The target is the antitoxin Xre/MbcA/ParS-like toxin-binding domain-containing protein from Flavobacteriaceae, possibly a single domain of it: MQDLKKELIDLKKYGESVFEDKTNFEKWLKTKSKALGGITPESLLNSARGIQKVMDALGRIEHGILA

The starting antibody Fv, numbered sequentially along each chain, is: VH: EVQLVESGGGLVKPGGSLKLSCAASGFTFSDYIMSWVRQTPEKRLELVAHISRLSFYSYYPDTVKGRFTISRDNAKNTLYLQMSSLKSEDTAMYYCTRLDVSERTLAYWGQGTTLTVSS VL: DIVMTQSHKFMSTSVGDRVSITCKASQDISSYLAWYQQRPGQSPKLLIYSASSRHTGVPDRFTGSGSGTDFTFTISSVQAEDLAVYYCQQGYDESFTFGGGTKLEIK

Backbone model:
């Protein structure tokens, strides 16, 4: 969807900055997350709402808030 | 020496708008999450907003969400708070703060700038 | 939101006394608790992080303890310059909520 292109670019930039490593960010995207209800972050990247949930999770990681 | 200097406070009528600025120096501004904290006349401290290092994520409590926007210009070492639809309960001293991720604290504070919202 | 409660708004003490200020969290916040001092006319100053660790330059008379929901800040021998309001703050989640503050008055 062309409407999601900017959001996905922004998410990639943000995630790479949070993990300081592209490889670690990509691994996180593919790993089931308890914070997201046991699904992978990448599975949410097909909608604006799902992208925002992943952005919120990255914000919590950046603040050092892990459950 | 870390320095945070707020400006832009003043007297505004309810429903009005105001933009606060914070000039940062003595550290690499883009390496840090920045925050605004306000202190009410009753001396309560309340977080107003956080902004991520590259501006891709911001947090707001429900009390200000939709009315306030935190932003930053890393090239100018400046943090901003755009406030709109102001209410009397927004009257406070507004502090610029630097967030420490490992400690989960606000170790550096400016001197504050006062917003008064009154008829 | 995580509510931080400081049950005493005011406490009176004398120079040389030991004083303790309490803070209770509405849920388990592990040890993600900070204490701040705000002297009259000044900005808040971080004293304690992670419940018990002193921030750089903070005198040894200031200590913190606790975990979970119940936290204590102690001044072992109060000095005149300790006249201030003391706030706790949770760093467990991003809301960074503060206690209502405890004003320490020196007789």
């Amino acid at each position: 969807m062309q409407d999601l292109k900017k959001e996905l670019i922004d998410l990639k930039k943000y995630g790479e900055s949070v993990f300081e490593d592209k490889t670690n960010f990509e691994k996180w995207l593919k790993t089931k997350s308890k914070a997201l209800g046991g699904i992978t972050p990448e599975s949410l990247l097909n909608s604006a709402r799902g992208i925002q949930k992943v952005m919120d999770a990255l914000g919590r990681i950046e603040h050092g808030i892990l459950a | 020496e870390v320095q945070l200097v707020e400006s832009g406070g003043g007297l505004v009528k309810p429903g009005g708008s105001l933009k606060l600025s914070c000039a940062a120096s003595g550290f690499t501004f883009s390496d840090y999450i920045m925050s605004w904290v306000r202190q009410t006349p009753e001396k309560r401290l309340e977080l107003v907003a956080h902004i991520s290092r590259l501006s891709f994520y911001s947090y707001y409590p429900d009390t200000v969400k939709g009315r306030f926007t935190i932003s930053r210009d890393n090239a100018k070492n400046t943090l901003y708070l755009q406030m709109s639809s102001l209410k009397s309960e927004d009257t406070a001293m507004y502090y610029c703060t630097r967030l420490d991720v490992s400690e989960r604290t606000l170790a550096y504070w400016g001197q504050g700038t006062t917003l008064t919202v009154s008829s | 939101d995580i509510v931080m409660t400081q049950s005493h708004k005011f406490m009176s003490t004398s120079v040389g006394d030991r004083v303790s200020i309490t803070c209770k969290a509405s849920q388990d916040i592990s040890s993600y608790l900070a204490w701040y001092q705000q002297r009259p006319g000044q900005s808040p100053k971080l004293l304690i992080y992670s419940a018990s660790s002193r921030h750089t330059g903070v005198p040894d008379r200031f200590t913190g303890s606790g975990s979970g929901t119940d936290f204590t800040f102690t001044i072992s021998s109060v000095q005149a310059e300790d006249l201030a309001v003391y706030y706790c703050q949770q760093g467990y989640d991003e809301s960074f909520t503060f206690g209502g503050g405890t004003k320490l008055e020196i007789k």

All structures and outcomes here are computed predictions, with no experimental confirmation.

The first candidate is H:p.Ile33His (H: and L: mark the binder's heavy and light chains; target residues have no prefix). In CDR-H1, H:Ile33 rests against Glu62 and His63. Introducing histidine is predicted to lower binding, so the starting design remains the parent sequence. The variant has no reliable pose, but a polar ring may fit poorly where an aliphatic side chain sat.

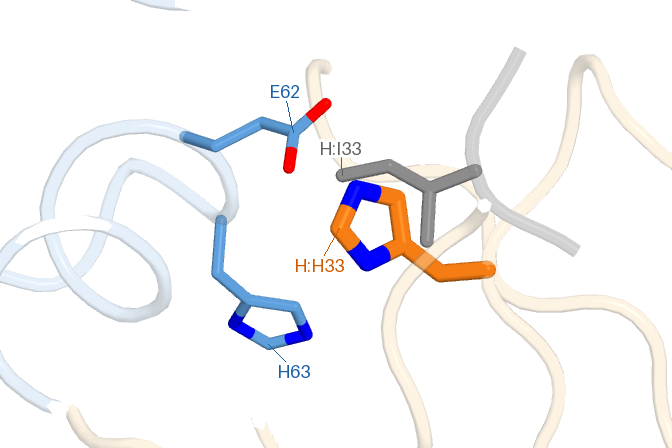
H:p.Ile33His beside Glu62 and His63, with the old side chain gray, the new one orange and target residues blue. Throughout, dashed lines are the polar contacts of just the one model drawn; the description keeps to bonds found in a majority of the models.

Next is H:p.Arg53Tyr + L:p.Asp93Glu. H:Arg53 in CDR-H2 holds Glu62 through packing, a salt bridge and a backbone hydrogen bond, while L:Asp93 in CDR-L3 grazes Ile65. My read of the prediction: probably a loss in affinity. The binder's placement is uncertain; removing the charge opposite Glu62 is a plausible cause, though neither edit is isolated.

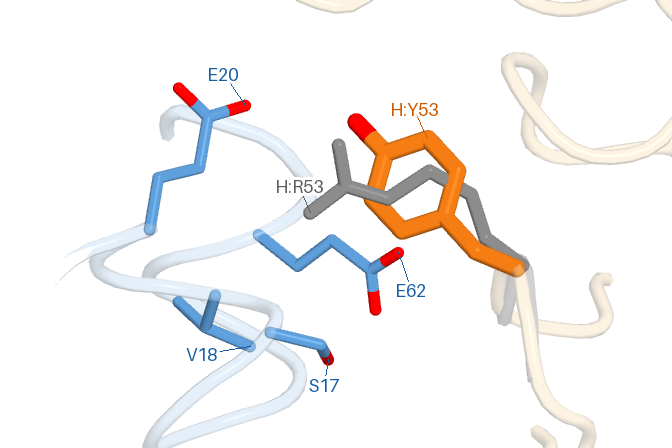
H:p.Arg53Tyr laid onto the earlier pose, near Ser17, Val18, Glu20 and Glu62.

H:p.Val101Thr + L:p.Tyr92Glu + L:p.Phe96Tyr changes both CDR3 loops. H:Val101 skims Glu62, His63 and Gly64, L:Tyr92 brushes Ile65, and L:Phe96 has no stable contact. Predicted affinity increases, and this becomes the parent sequence. H:Thr101 and L:Tyr96 both pack against His63, and the tyrosine hydrogen-bonds to it, although H:Phe56 loses its packing with Asp10 and H:Tyr57 with His63. Better engagement of that histidine may explain the gain, which belongs to the edits jointly.

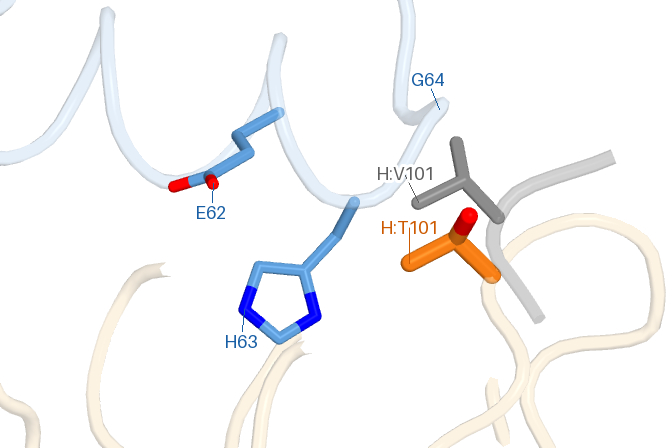
H:p.Val101Thr with Glu62, His63 and Gly64.

L:p.Glu94Ile replaces a CDR-L3 glutamate that only just reaches Arg60, His63 and Ile65. With this edit applied, modelled binding goes up sharply, and it joins the parent sequence. The isoleucine packs against His63. A branched hydrocarbon probably covers the ring without the cost of stripping water from a carboxylate.

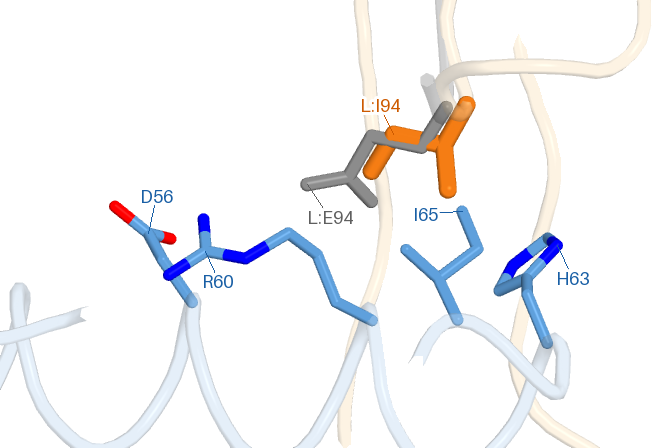
L:p.Glu94Ile with Asp56, Arg60, His63 and Ile65.

Next door, L:p.Asp93Leu changes the aspartate that grazes Ile65. The edit is predicted to make the antibody bind worse and is dropped. Leucine makes the same glancing contact, so the contacts do not explain the loss.

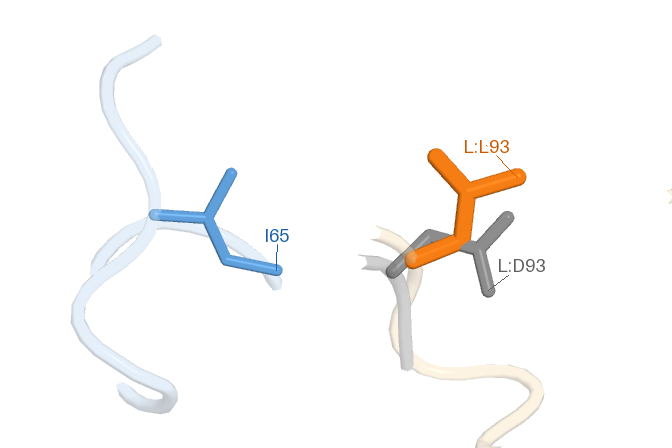
L:p.Asp93Leu beside Ile65.

H:p.Ile33Lys + H:p.Thr101Ile + L:p.Ile94Leu alters residues that all lie against His63, with H:Ile33 also meeting Glu62. Introducing these edits is expected to lower binding greatly. No dependable pose emerges. Added charge and altered shapes may disrupt the fit around His63, but no single edit can be blamed.

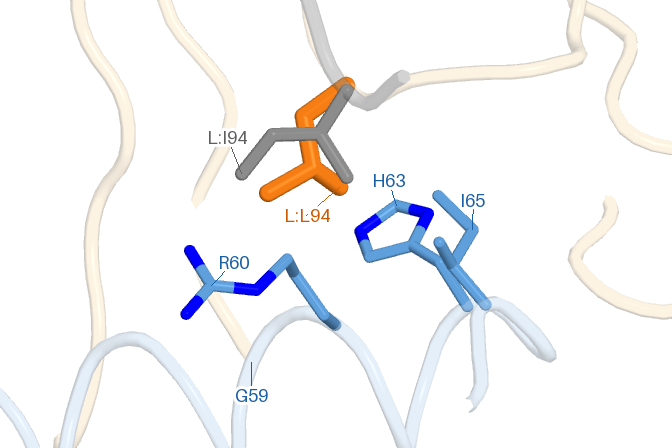
L:p.Ile94Leu with Gly59, Arg60, His63 and Ile65.

L:p.Tyr96Leu replaces the tyrosine that packs against and hydrogen-bonds to His63. My read: probably no real difference in predicted affinity, and tyrosine stays. Leucine makes no lasting contact, and H:His50 also loses its hydrogen bond to His63. New hydrogen bonds from H:Arg53 to the Glu62 backbone and from H:Arg104 to the His63 backbone may compensate.

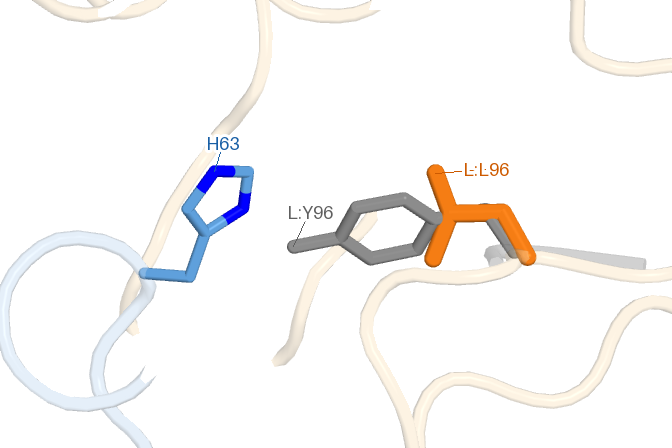
L:p.Tyr96Leu beside His63.

H:p.Thr101Val + L:p.Ile94Glu restores the starting residues at positions now packed against His63. This variant's computed affinity decreases steeply. Valine still packs there, whereas glutamate merely brushes His63 and Ile65. H:Tyr57 also loses its hydrogen bond to Asp56, and H:Arg104 its packing with Ile65. Given the earlier single edit at L:94, losing isoleucine is probably the main cause.

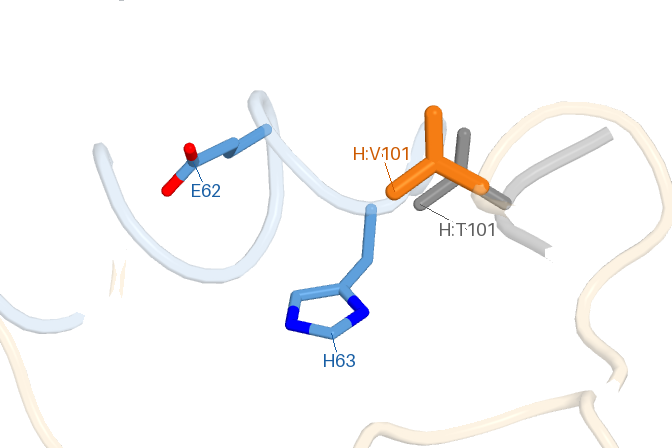
H:p.Thr101Val with Glu62 and His63.

H:p.His50Val + H:p.Leu54Phe + L:p.Tyr96Ala spans CDR-H2 and CDR-L3. H:His50 and L:Tyr96 each pack against and hydrogen-bond to His63, while H:Leu54 skims Ser17. If these edits are applied, predicted binding goes far down. Valine hardly reaches His63, and alanine has no persistent contact. H:Phe54 packs against Ser17, H:Arg53 gains a hydrogen bond to the Ser17 backbone and a salt bridge to Glu20, and L:Ile94 meets Gly59. These additions apparently cannot repay uncovering His63.

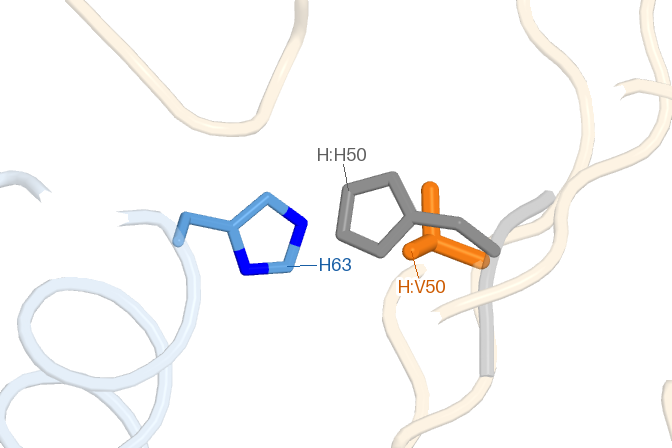
H:p.His50Val beside His63.

H:p.Ile33Arg returns to the isoleucine lying against Glu62 and His63. In the prediction, it makes the antibody bind much worse, with no trustworthy pose. Although arginine could in principle pair with Glu62, this result and those with histidine and lysine suggest a site suited to compact, nonpolar packing.

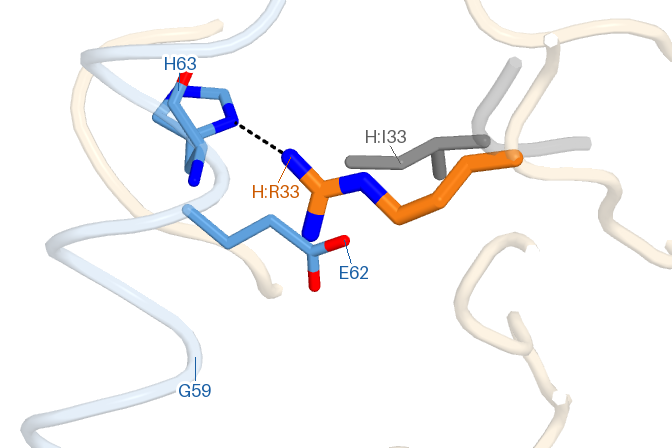
H:p.Ile33Arg with Gly59, Glu62 and His63.

Next comes H:p.Tyr57His + H:p.Leu99Ile. In CDR-H2, H:Tyr57 lies across Tyr14, Met55, Asp56 and Gly59 and hydrogen-bonds to Asp56; in CDR-H3, H:Leu99 packs against His63. Introducing the pair is predicted to raise binding, and both enter the parent sequence. H:His57 keeps the hydrogen bond and the packing, except against Asp56. H:Ile99 only grazes His63, and H:His50 loses its hydrogen bond there. The smaller ring may sit more comfortably, but the contacts do not explain the gain.

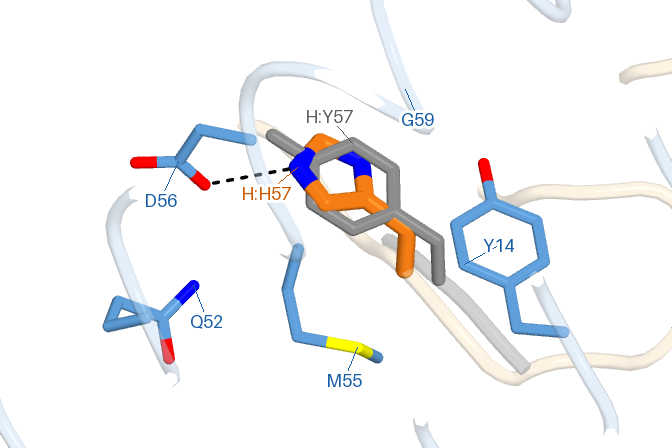
H:p.Tyr57His with Tyr14, Gln52, Met55, Asp56 and Gly59.

H:p.Asp100Glu + H:p.Thr105Val + L:p.Ile29Val changes CDR-H3 and CDR-L1 residues with no stable target contact. I read the prediction as probably no real difference, and the parent sequence stands. The replacements also stay clear of the target, which likely explains the tolerance.

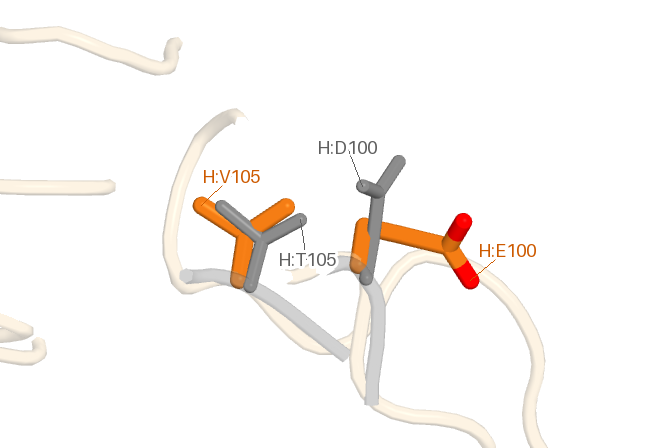
H:p.Asp100Glu + H:p.Thr105Val, with no target residue close enough to draw.

H:p.Asp100Glu + H:p.Glu103Tyr + L:p.Tyr96Leu alters noncontacting CDR-H3 residues along with the tyrosine bonded to His63. The variant's modelled affinity decreases greatly. None of the new side chains holds a contact, although H:Ile99 and H:Arg104 now pack against His63 and the arginine hydrogen-bonds to its backbone. H:Glu100 and L:Leu96 are each tolerated in earlier candidates, so the cause could be H:Tyr103, the combination, or greater reliance on L:Tyr96 in this parent sequence.

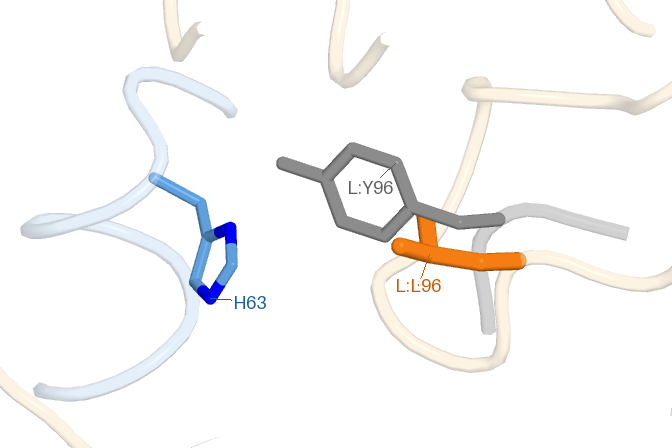
L:p.Tyr96Leu with His63.

H:p.Ser58Thr modifies a CDR-H2 serine that does not engage the target. With it applied, expected binding stays flat, and serine is retained. Threonine makes no steady contact either, so its extra methyl probably has little to act on.

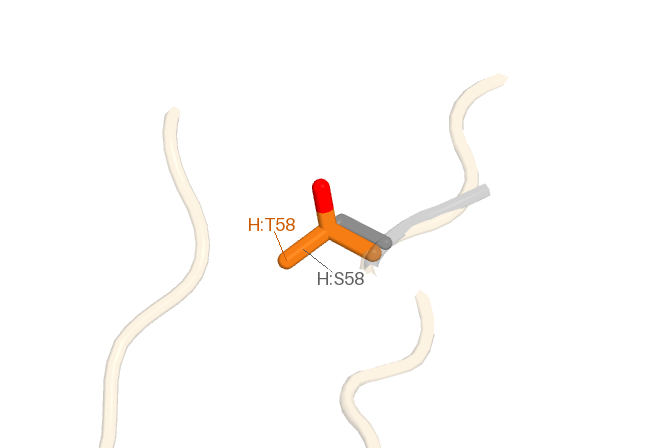
H:p.Ser58Thr, with no target residue near enough to show.

H:p.Ser58Thr + L:p.Asp93Leu changes that same serine and the aspartate at the edge of Ile65. The pair is predicted to make the antibody bind about as before and is not kept. Threonine remains out of contact and leucine brushes Ile65. The earlier penalty for L:Leu93 does not recur, for reasons the contacts leave open.

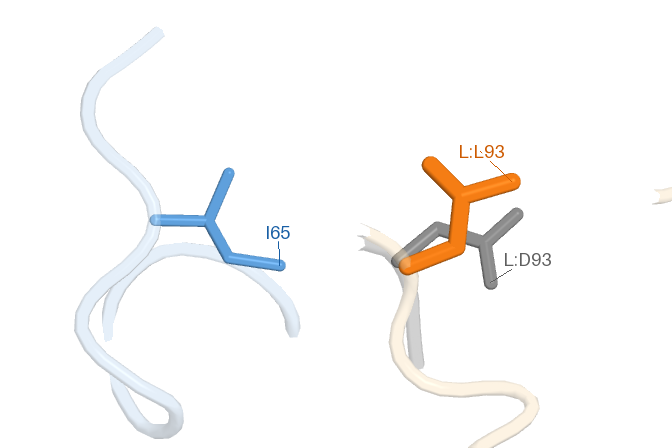
L:p.Asp93Leu near Ile65.

H:p.Ser58Thr + H:p.Leu106Phe pairs the serine edit with one at a CDR-H3 leucine, also out of contact. Introducing them is expected to leave binding intact, and the parent sequence is unchanged. Neither replacement settles against the target, so the added bulk seems to fall outside the interface.

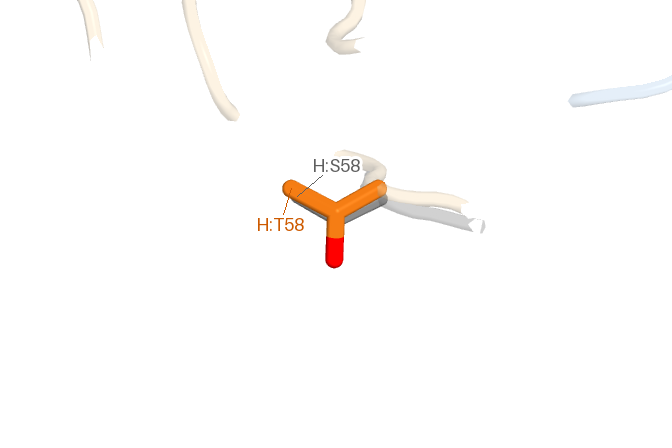
H:p.Ser58Thr, with no target residue within drawing range.

H:p.Glu103Pro + H:p.Thr105Val alters CDR-H3 positions without lasting target contacts. My read: probably no real change in computed affinity, so neither is adopted. The new residues stay off the target, while H:Arg104 gains packing with His63 and a hydrogen bond to its backbone. The loop may adjust without net benefit, and H:Glu103 itself appears dispensable.

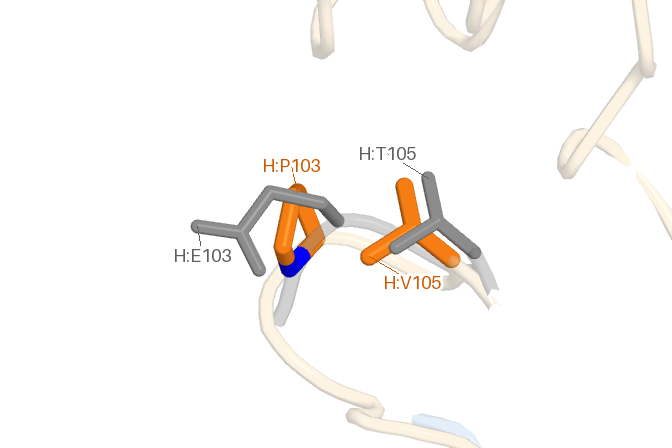
H:p.Glu103Pro + H:p.Thr105Val, with no target residue close enough to appear.

The best design carries H:p.Tyr57His + H:p.Leu99Ile + H:p.Val101Thr + L:p.Tyr92Glu + L:p.Glu94Ile + L:p.Phe96Tyr. It has a confidently modelled interface and is predicted to bind far better than the start.

Its sequence is: VH: EVQLVESGGGLVKPGGSLKLSCAASGFTFSDYIMSWVRQTPEKRLELVAHISRLSFHSYYPDTVKGRFTISRDNAKNTLYLQMSSLKSEDTAMYYCTRIDTSERTLAYWGQGTTLTVSS VL: DIVMTQSHKFMSTSVGDRVSITCKASQDISSYLAWYQQRPGQSPKLLIYSASSRHTGVPDRFTGSGSGTDFTFTISSVQAEDLAVYYCQQGEDISYTFGGGTKLEIK

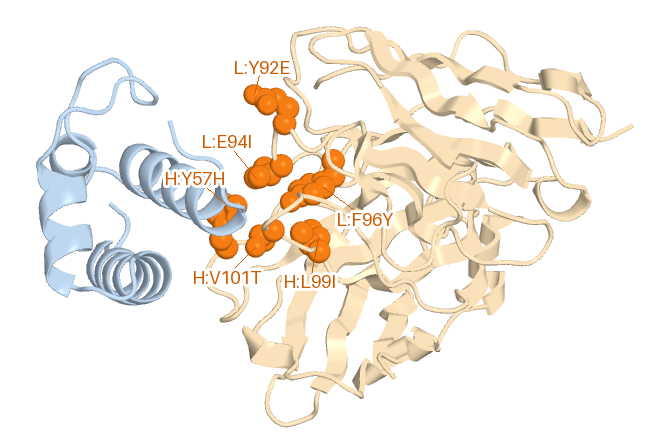
The final complex, with the target pale blue, the binder pale orange and side chains that differ from the start as orange spheres.

The predictions favor a binder that surrounds the target's His63, using aliphatic side chains at H:Ile33 and L:Ile94 and uncharged polar ones at H:His50, H:Thr101 and L:Tyr96. Isoleucine at L:94 is the clearest individual gain, while individual hydrogen bonds to His63 can sometimes be lost without penalty. Alongside, the positive H:Arg53 pairs with Glu62, and H:Arg104 holds the Gly64 backbone and Ile65. The small H:Ser52 and the rings of H:Phe56 and H:His57 cover Tyr14, with the histidine also hydrogen-bonding to Asp56.

The predictions disfavor histidine or long basic residues at H:33 and glutamate at L:94. On the weaker evidence of combined edits, they also argue against replacing H:Arg53 or shrinking H:His50 and L:Tyr96 together. Edits confined to positions away from the target offer little predicted benefit.